The starting design is a 63-residue minibinder made of two helices joined by a loop, and its target is a bacterial protein containing an RNA 2'-O ribose methyltransferase substrate binding domain. Every structure and outcome here is a computer prediction, untested by experiment.

Target sequence: MISQSKLKYYSSLLQKKYRRDEKKFLVEGKKLVEEGLQQNRYPCEIIFITNEFKENNEEFIFSSLRNFQFEIIRTIDFNRLCDTQQPQGIVAVFQIPLNDEQPKLVSRKIIYLEEIADPGNLGTIIRTCDWFGYSQILLSKNCVELFNPKVIRASMGSLFHLSVSENVELPFLLSLKKLGFEILCSDLEGKIFSEIEKPEKVILCFSSEADGPSSALVAASDYQITIPKTCPTARQEGNAESLNVASASAILLNYFS

Starting design: MSRRERERRRELNRLYQGILRYEKELRSEVREDIDDERQAGREDEDLRDAERFAEAQIERYAG

Modelled complex:
């Protein structure tokens, strides 16, 4: 039986403040936990499971959890660790490694997300990057926290596959221009994306729909690029401005991949 | 139409076919995650709109 102080400690990680102070986060669900354990990007500290999960998942426990610390706890205690309303009966605690002051460059194709505040949009964009083969994402300050449970779920495990750095400032992007990177900023106006020659080294930037790119980001960019609303030769087509940022970004991510 | 223009049209057609395949896959995954029905419903509607956009572009750049 888990002690009340231990349960209180780990349940505090449902709050952003404690995730930040303790440098840990919670992952809920069999598929997501398995993904996190296999990728080993974030060290696993402990796993909590219910008796029902244990009885229904003996092969998984034997094969996937054998090298990790796990505890079987009562369902009533387990529910205090959950963000979801229909828990699967498994939650893992992962550690957030200490960050270097600057991100390490690991890709020729970098995604910069400016002030994406919606967890669903952030998670979906991370998933889309993974799908199209991007491996490095930089988040501005004021994005929703990467380790927010809703972001983790919306990414569908992709956050474990990618290099994602938080609180990256524009001077870092400008420093990459000296290494040959071009900065392309998505906006409602700009060069039509299909008319741009694909740079060998690129930073693709996406911003919130509400505000669009900041003036500082536009000034740092080599081009603003856009998805055209209509083709001049077509009669009536869909409207790109009706797409949310996660869906619009997928078009640009595919083109530049 | 020039050779360059025909190649660009074929490229765009393939791009939007790839987008449509991805959007259908993502929408299937969203439907399987029903923990927040209101958020899942909103995401499903957004993806349905994106699928219609991709379908229109596939037709626009056909042949």

Along the binder's first helix, L12, L15, Y16 and I19 cover a largely hydrophobic target surface that includes F193, A250, I251 and Y255. The binder's Y22 lies against target W131 and F132, and its E11 and E29 form salt bridges with target K198 and R127. From the second helix, F53 rests among target I227, A240, L243 and I251. Each new design makes replacements in the binder and is compared with the running best, initially this starting design.

What happens with Y22F+E29D+F53I? The calculation strongly disfavors it and cannot place the binder reliably. Y22F removes the hydroxyl that hydrogen-bonds to target T128, E29D shortens the acid reaching target R127, and F53I puts a smaller, branched group where a ring meets the hydrophobic patch around target L243. Any of these could hurt, and this design cannot tell them apart.

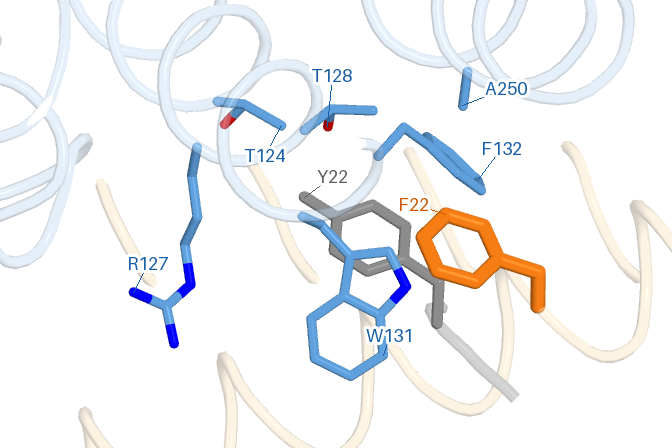
Y22F near target T128, W131 and F132, with the old side chain gray, the new one orange and target residues blue. Only one of the repeated predictions is pictured each time, with dashes for its possible hydrogen bonds; some don't hold up in repeat predictions, and the text doesn't count them.

How does E11R fare? It scores far below the starting design, and no dependable binding arrangement emerges. The original glutamate, on the first helix, pairs with target K198. Arginine would replace that attraction with two neighboring positive charges, a plausible cause of the damage in this pose.

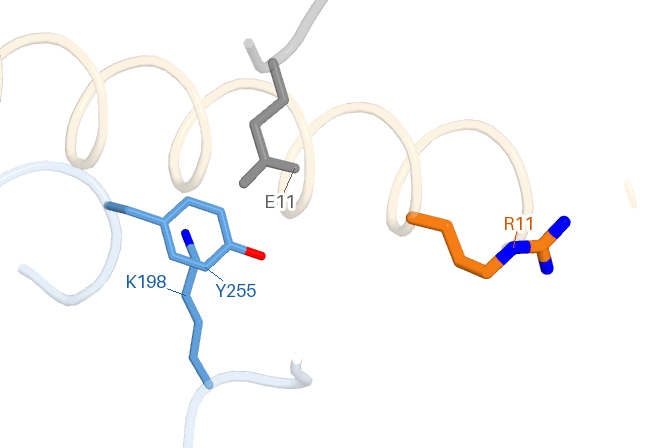
E11R laid onto the starting pose, beside target K198 and Y255.

And E11I, which puts an uncharged residue there? This too is expected to be a much weaker binder, with an uncertain position on the target. Isoleucine cannot repel target K198, so repulsion alone does not account for both results. Both replacements remove the salt bridge, which suggests that the starting pose relies on it.

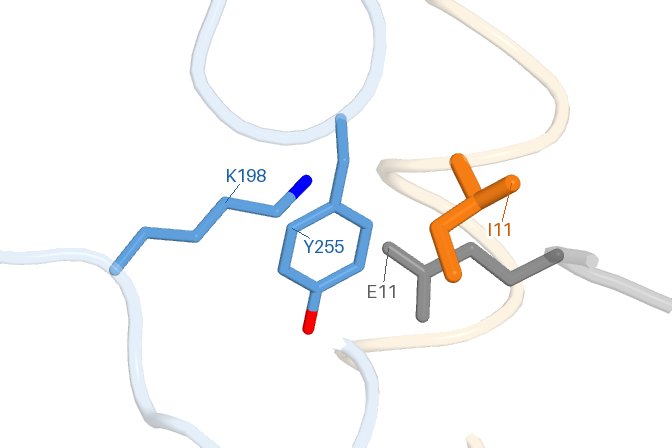
E11I laid onto the starting pose, beside target K198 and Y255.

What does Y22I do? It is predicted to be severely damaging, leaving the binder without a convincing placement. Tyrosine offers both a hydrogen bond to target T128 and a broad ring against target W131 and F132. Isoleucine stays hydrophobic but supplies neither, so this site probably asks for more than a nonpolar group.

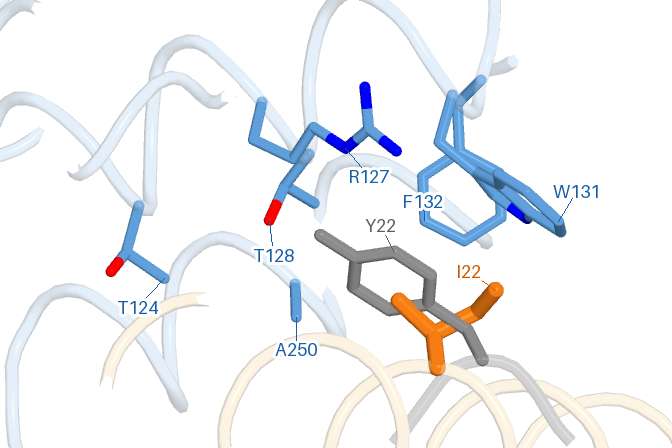
Y22I near target T128, W131 and F132.

What about R8I, near the start of the first helix? The modelled interaction gets much weaker, and the pose becomes unreliable. The arginine only grazes target S194 and E195. Its positive charge may suit the nearby acid, and isoleucine generally favors helices less, but such faint contacts do not explain so large an effect.

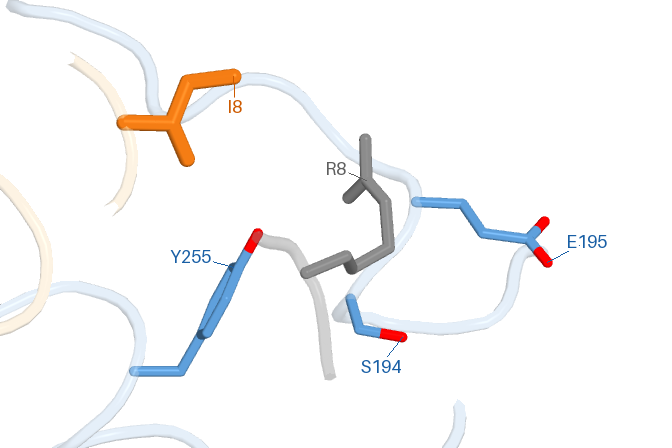
R8I laid onto the starting pose, near target S194, E195 and Y255.

How does the second helix respond to Q39E+D49E+A50G? The design is heavily disfavored by the calculation, which finds no trustworthy pose. Q39 has no lasting contact with the target, while D49 and A50 only brush target L243, with A50 also near target S247. Glycine could loosen the helix, but the three replacements are not tested separately.

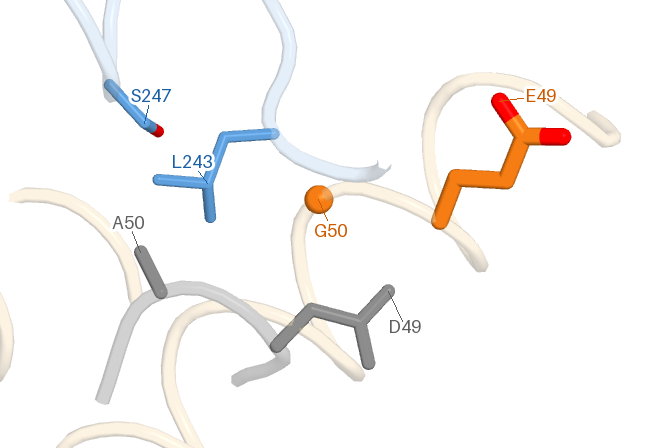
D49E and A50G laid onto the starting pose, near target L243 and S247.

What comes of R48S, on the same helix? It falls far below the running best and cannot be positioned with confidence. R48 makes no consistent contact with the target, so the interface offers no explanation. Serine might weaken the helix itself, though that is conjecture.

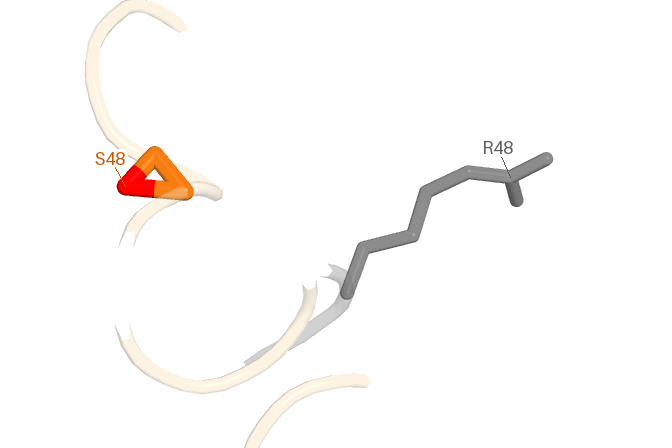
R48S laid onto the starting pose, with no target residue close enough to be drawn.

Where does L12I+A56G+Y61E leave us? With a binder expected to be far weaker and, again, no clear placement. L12 sits against target F193 and S194, where isoleucine's earlier branch point could alter the fit. A56 just reaches target E237 and G238, and Y61 has no stable target contact. Altered packing and a glycine in the second helix are both possible causes, and the starting design remains the running best.

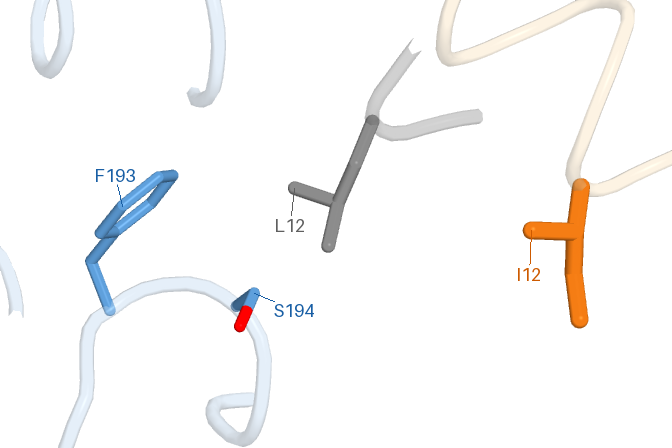
L12I laid onto the starting pose, beside target F193 and S194.

What is the effect of E23F, in the first helix? The calculation favors it, and it becomes the running best. The glutamate has no steady partner on the target, whereas phenylalanine lies against target A250, plausibly extending the hydrophobic interface.

The pose also shifts. The binder's Y16 leaves target I251 for C231 and P232, and its D33 gains a salt bridge with target K31. Binder L12 loses contact with target S194, and binder D35 loses its hydrogen bond to the backbone of target Q85. The gain may owe something to this rearrangement as well as to the ring.

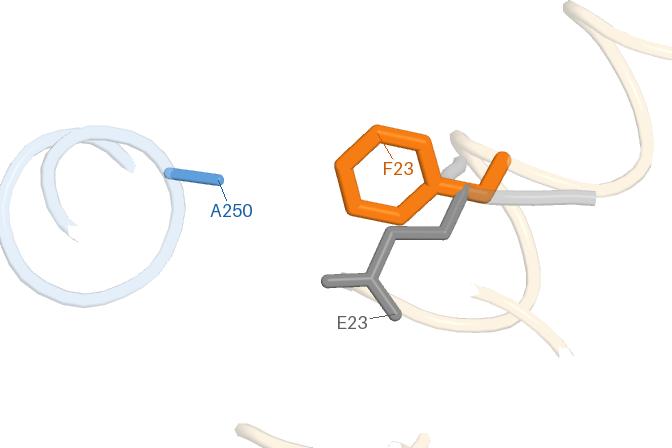
E23F beside target A250.

With F23 in place, how does G18S+R42E+R60E do? It is predicted to be very damaging, and the binder's location becomes doubtful. G18 lies at the edge of contact with target F132 and N254. On the second helix, R42 rests against target Q86 and Q88, and R60 against target P232 and T233. Both arginines have their charge reversed while position 18 gains a side chain, so this result alone singles out no cause.

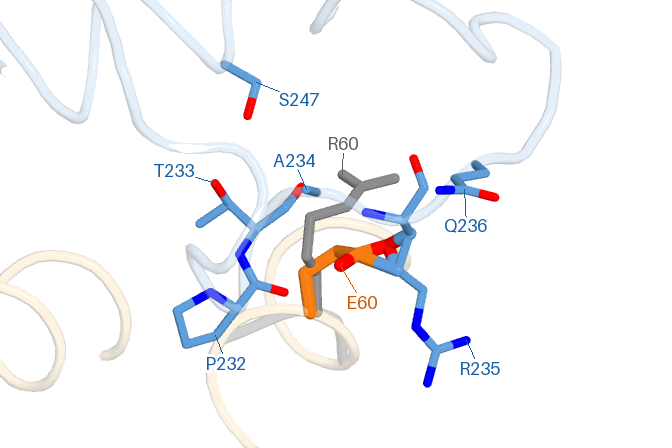
R60E near target P232, T233 and R235.

What does R42E do on its own? It scores far below the running best, with no reliable pose, so this replacement is enough to cause such a drop. That leaves the effects of G18S and R60E unknown. Glutamate is shorter than arginine and oppositely charged, and either difference could matter beside the target loop carrying Q86 and Q88.

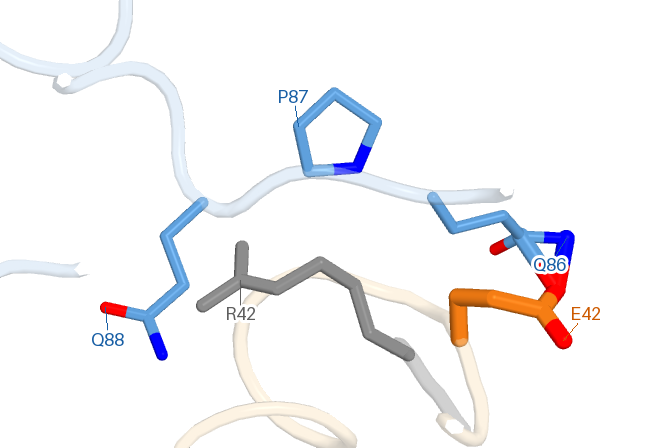
R42E beside target Q86, P87 and Q88.

What follows from L26R, further along the first helix? The calculation disfavors it sharply and yields no credible placement. Leucine makes a nonpolar contact with target M156. Arginine would bring a charge to that spot, close to the target's positive R127, which probably makes a poor match.

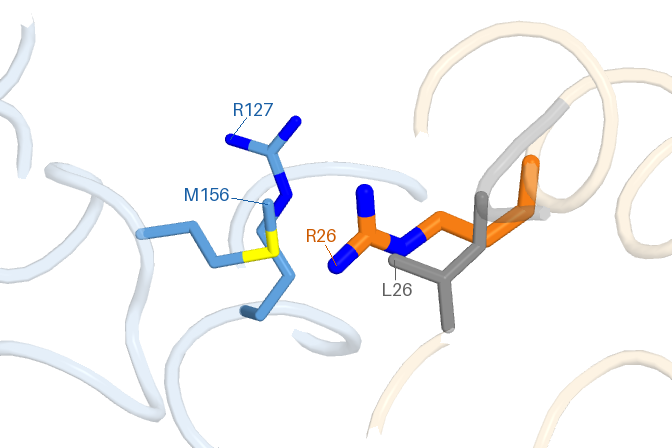
L26R near target R127 and M156.

How does I19T turn out? The modelled interaction gets much stronger, and this design takes over as the running best. Isoleucine touches target I251 and N254. Threonine keeps the I251 contact, adds one with target A250, and hydrogen-bonds to target N254. Its methyl and hydroxyl groups appear to suit a site where nonpolar surface meets a polar amide. The binder's L15 and Y16 also gain contact with target I251, perhaps because the smaller residue leaves room, while its R60 loses touch with target T233.

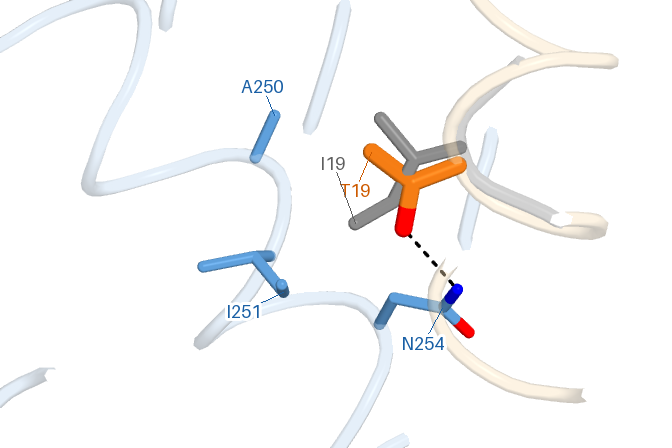
I19T beside target A250, I251 and N254.

Now carrying F23 and T19, how does the binder take R42Q? It is expected to bind far more weakly. Glutamine keeps contact with target Q88, touches target P87 and even hydrogen-bonds to its backbone. However, the contact with target Q86 disappears, as does that between binder E37 and target Q88. Since both glutamate and glutamine fare badly here, arginine's length or positive charge seems to matter more than an extra hydrogen bond.

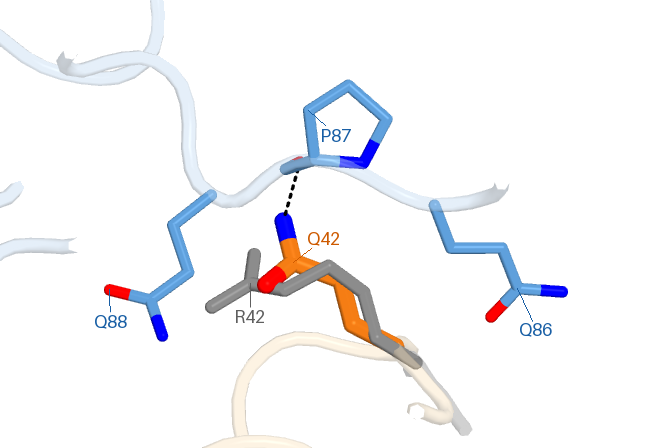
R42Q beside target Q86, P87 and Q88.

What do we get from E25D, on the first helix? It is predicted to be tolerated, scoring about level with the running best, and is not carried forward. The shorter acid still lies against target W131, although binder L12 loses its contact with target F193. Side-chain length appears to matter little between these two acids.

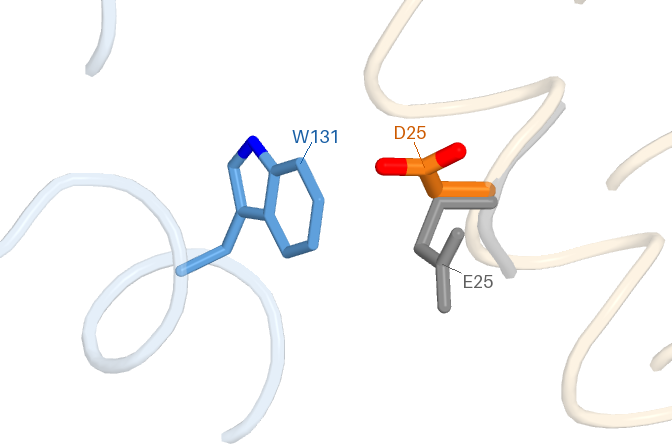
E25D beside target W131.

And D46S, on the second helix? It scores below the running best and is set aside. In the current pose, aspartate forms a salt bridge with target R153. Serine keeps a hydrogen bond to that arginine but gives up the charge attraction, the likely reason for the decline. A new hydrogen bond between binder R60 and target S247 does not appear to compensate.

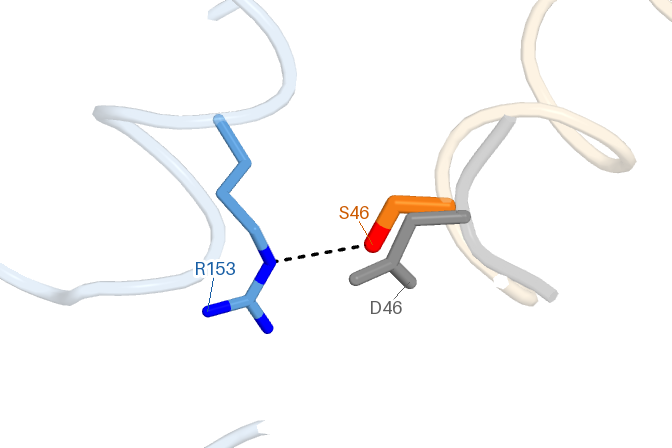
D46S beside target R153.

What happens with E11R+E43L+E45R? The combination is predicted to be advantageous and becomes the running best. On the second helix, E43 hydrogen-bonds through backbone to target Q86, whereas L43 lies against target G120, where the lack of a side chain may leave room for leucine. Positions 11 and 45 have no persistent target contact before or after. E11 has already lost its salt bridge with target K198, which may be why arginine is acceptable now.

The pose shifts again. The binder's Y22 gains a hydrogen bond to the backbone of target T128 and contact with target A250, and its F23 reaches target S247. Meanwhile, binder L15 leaves target I251, and binder Y16 leaves target C231 and P232. Three acids are removed and two arginines added, so overall charge may contribute, and no single replacement can take the credit.

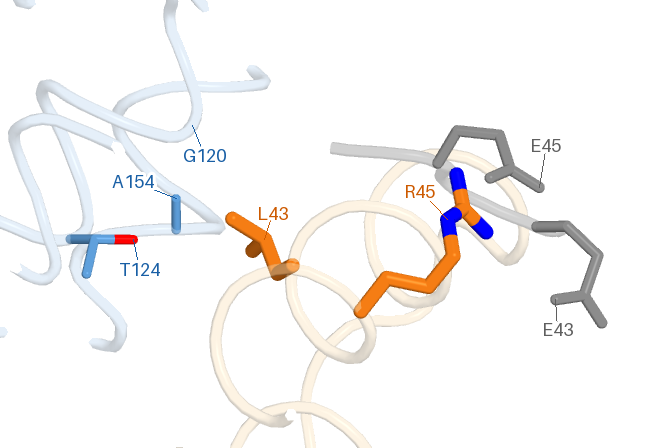
E43L and E45R near target G120, T124 and A154, with the old binder laid onto the new pose.

This design is the best overall. It carries E11R+I19T+E23F+E43L+E45R, has a confidently modelled interface, and is expected to be a much stronger binder than the starting design.

Final design: MSRRERERRRRLNRLYQGTLRYFKELRSEVREDIDDERQAGRLDRDLRDAERFAEAQIERYAG

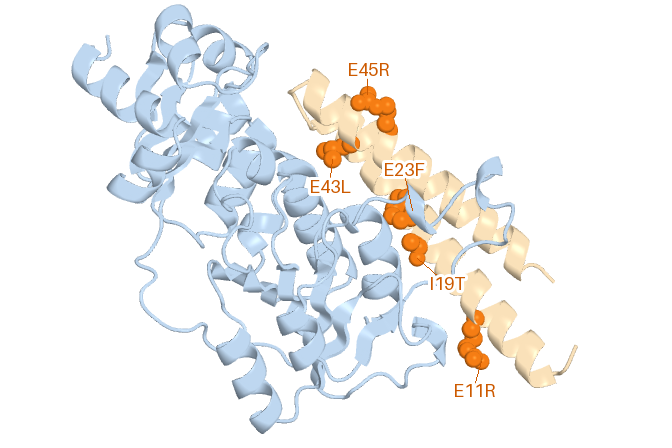
The final complex, with the target pale blue, the binder pale orange and side chains that differ from the start as orange spheres.

So what does this target want from a binder? The predictions favor a largely hydrophobic first-helix face with well-placed hydroxyls. Binder L12, L15 and Y16 cover target F193, Y255 and I251, and a small threonine at 19 hydrogen-bonds to target N254. Tyrosine at 22 serves target T128, W131 and F132, phenylalanine at 23 meets target A250, and leucine at 26 meets target M156. On the second helix, F53 covers the patch around target L243 and L43 touches target G120, though neither is tested alone.

Around this core, the predictions favor arginine at 42, which ends up paired with target D118, and aspartate over serine at 46, which finally hydrogen-bonds to target N244. The binder's acids E29, D33 and D36 pair with target R127, K31 and R153, while either acid serves at 25.

The calculations argue against isoleucine at 22, arginine at 26, and glutamate or glutamine at 42. They also warn against assuming that residues with little target contact, such as the binder's R8 and R48, are free to change. And as position 11 suggests, a charge that matters in one pose may be dispensable in another.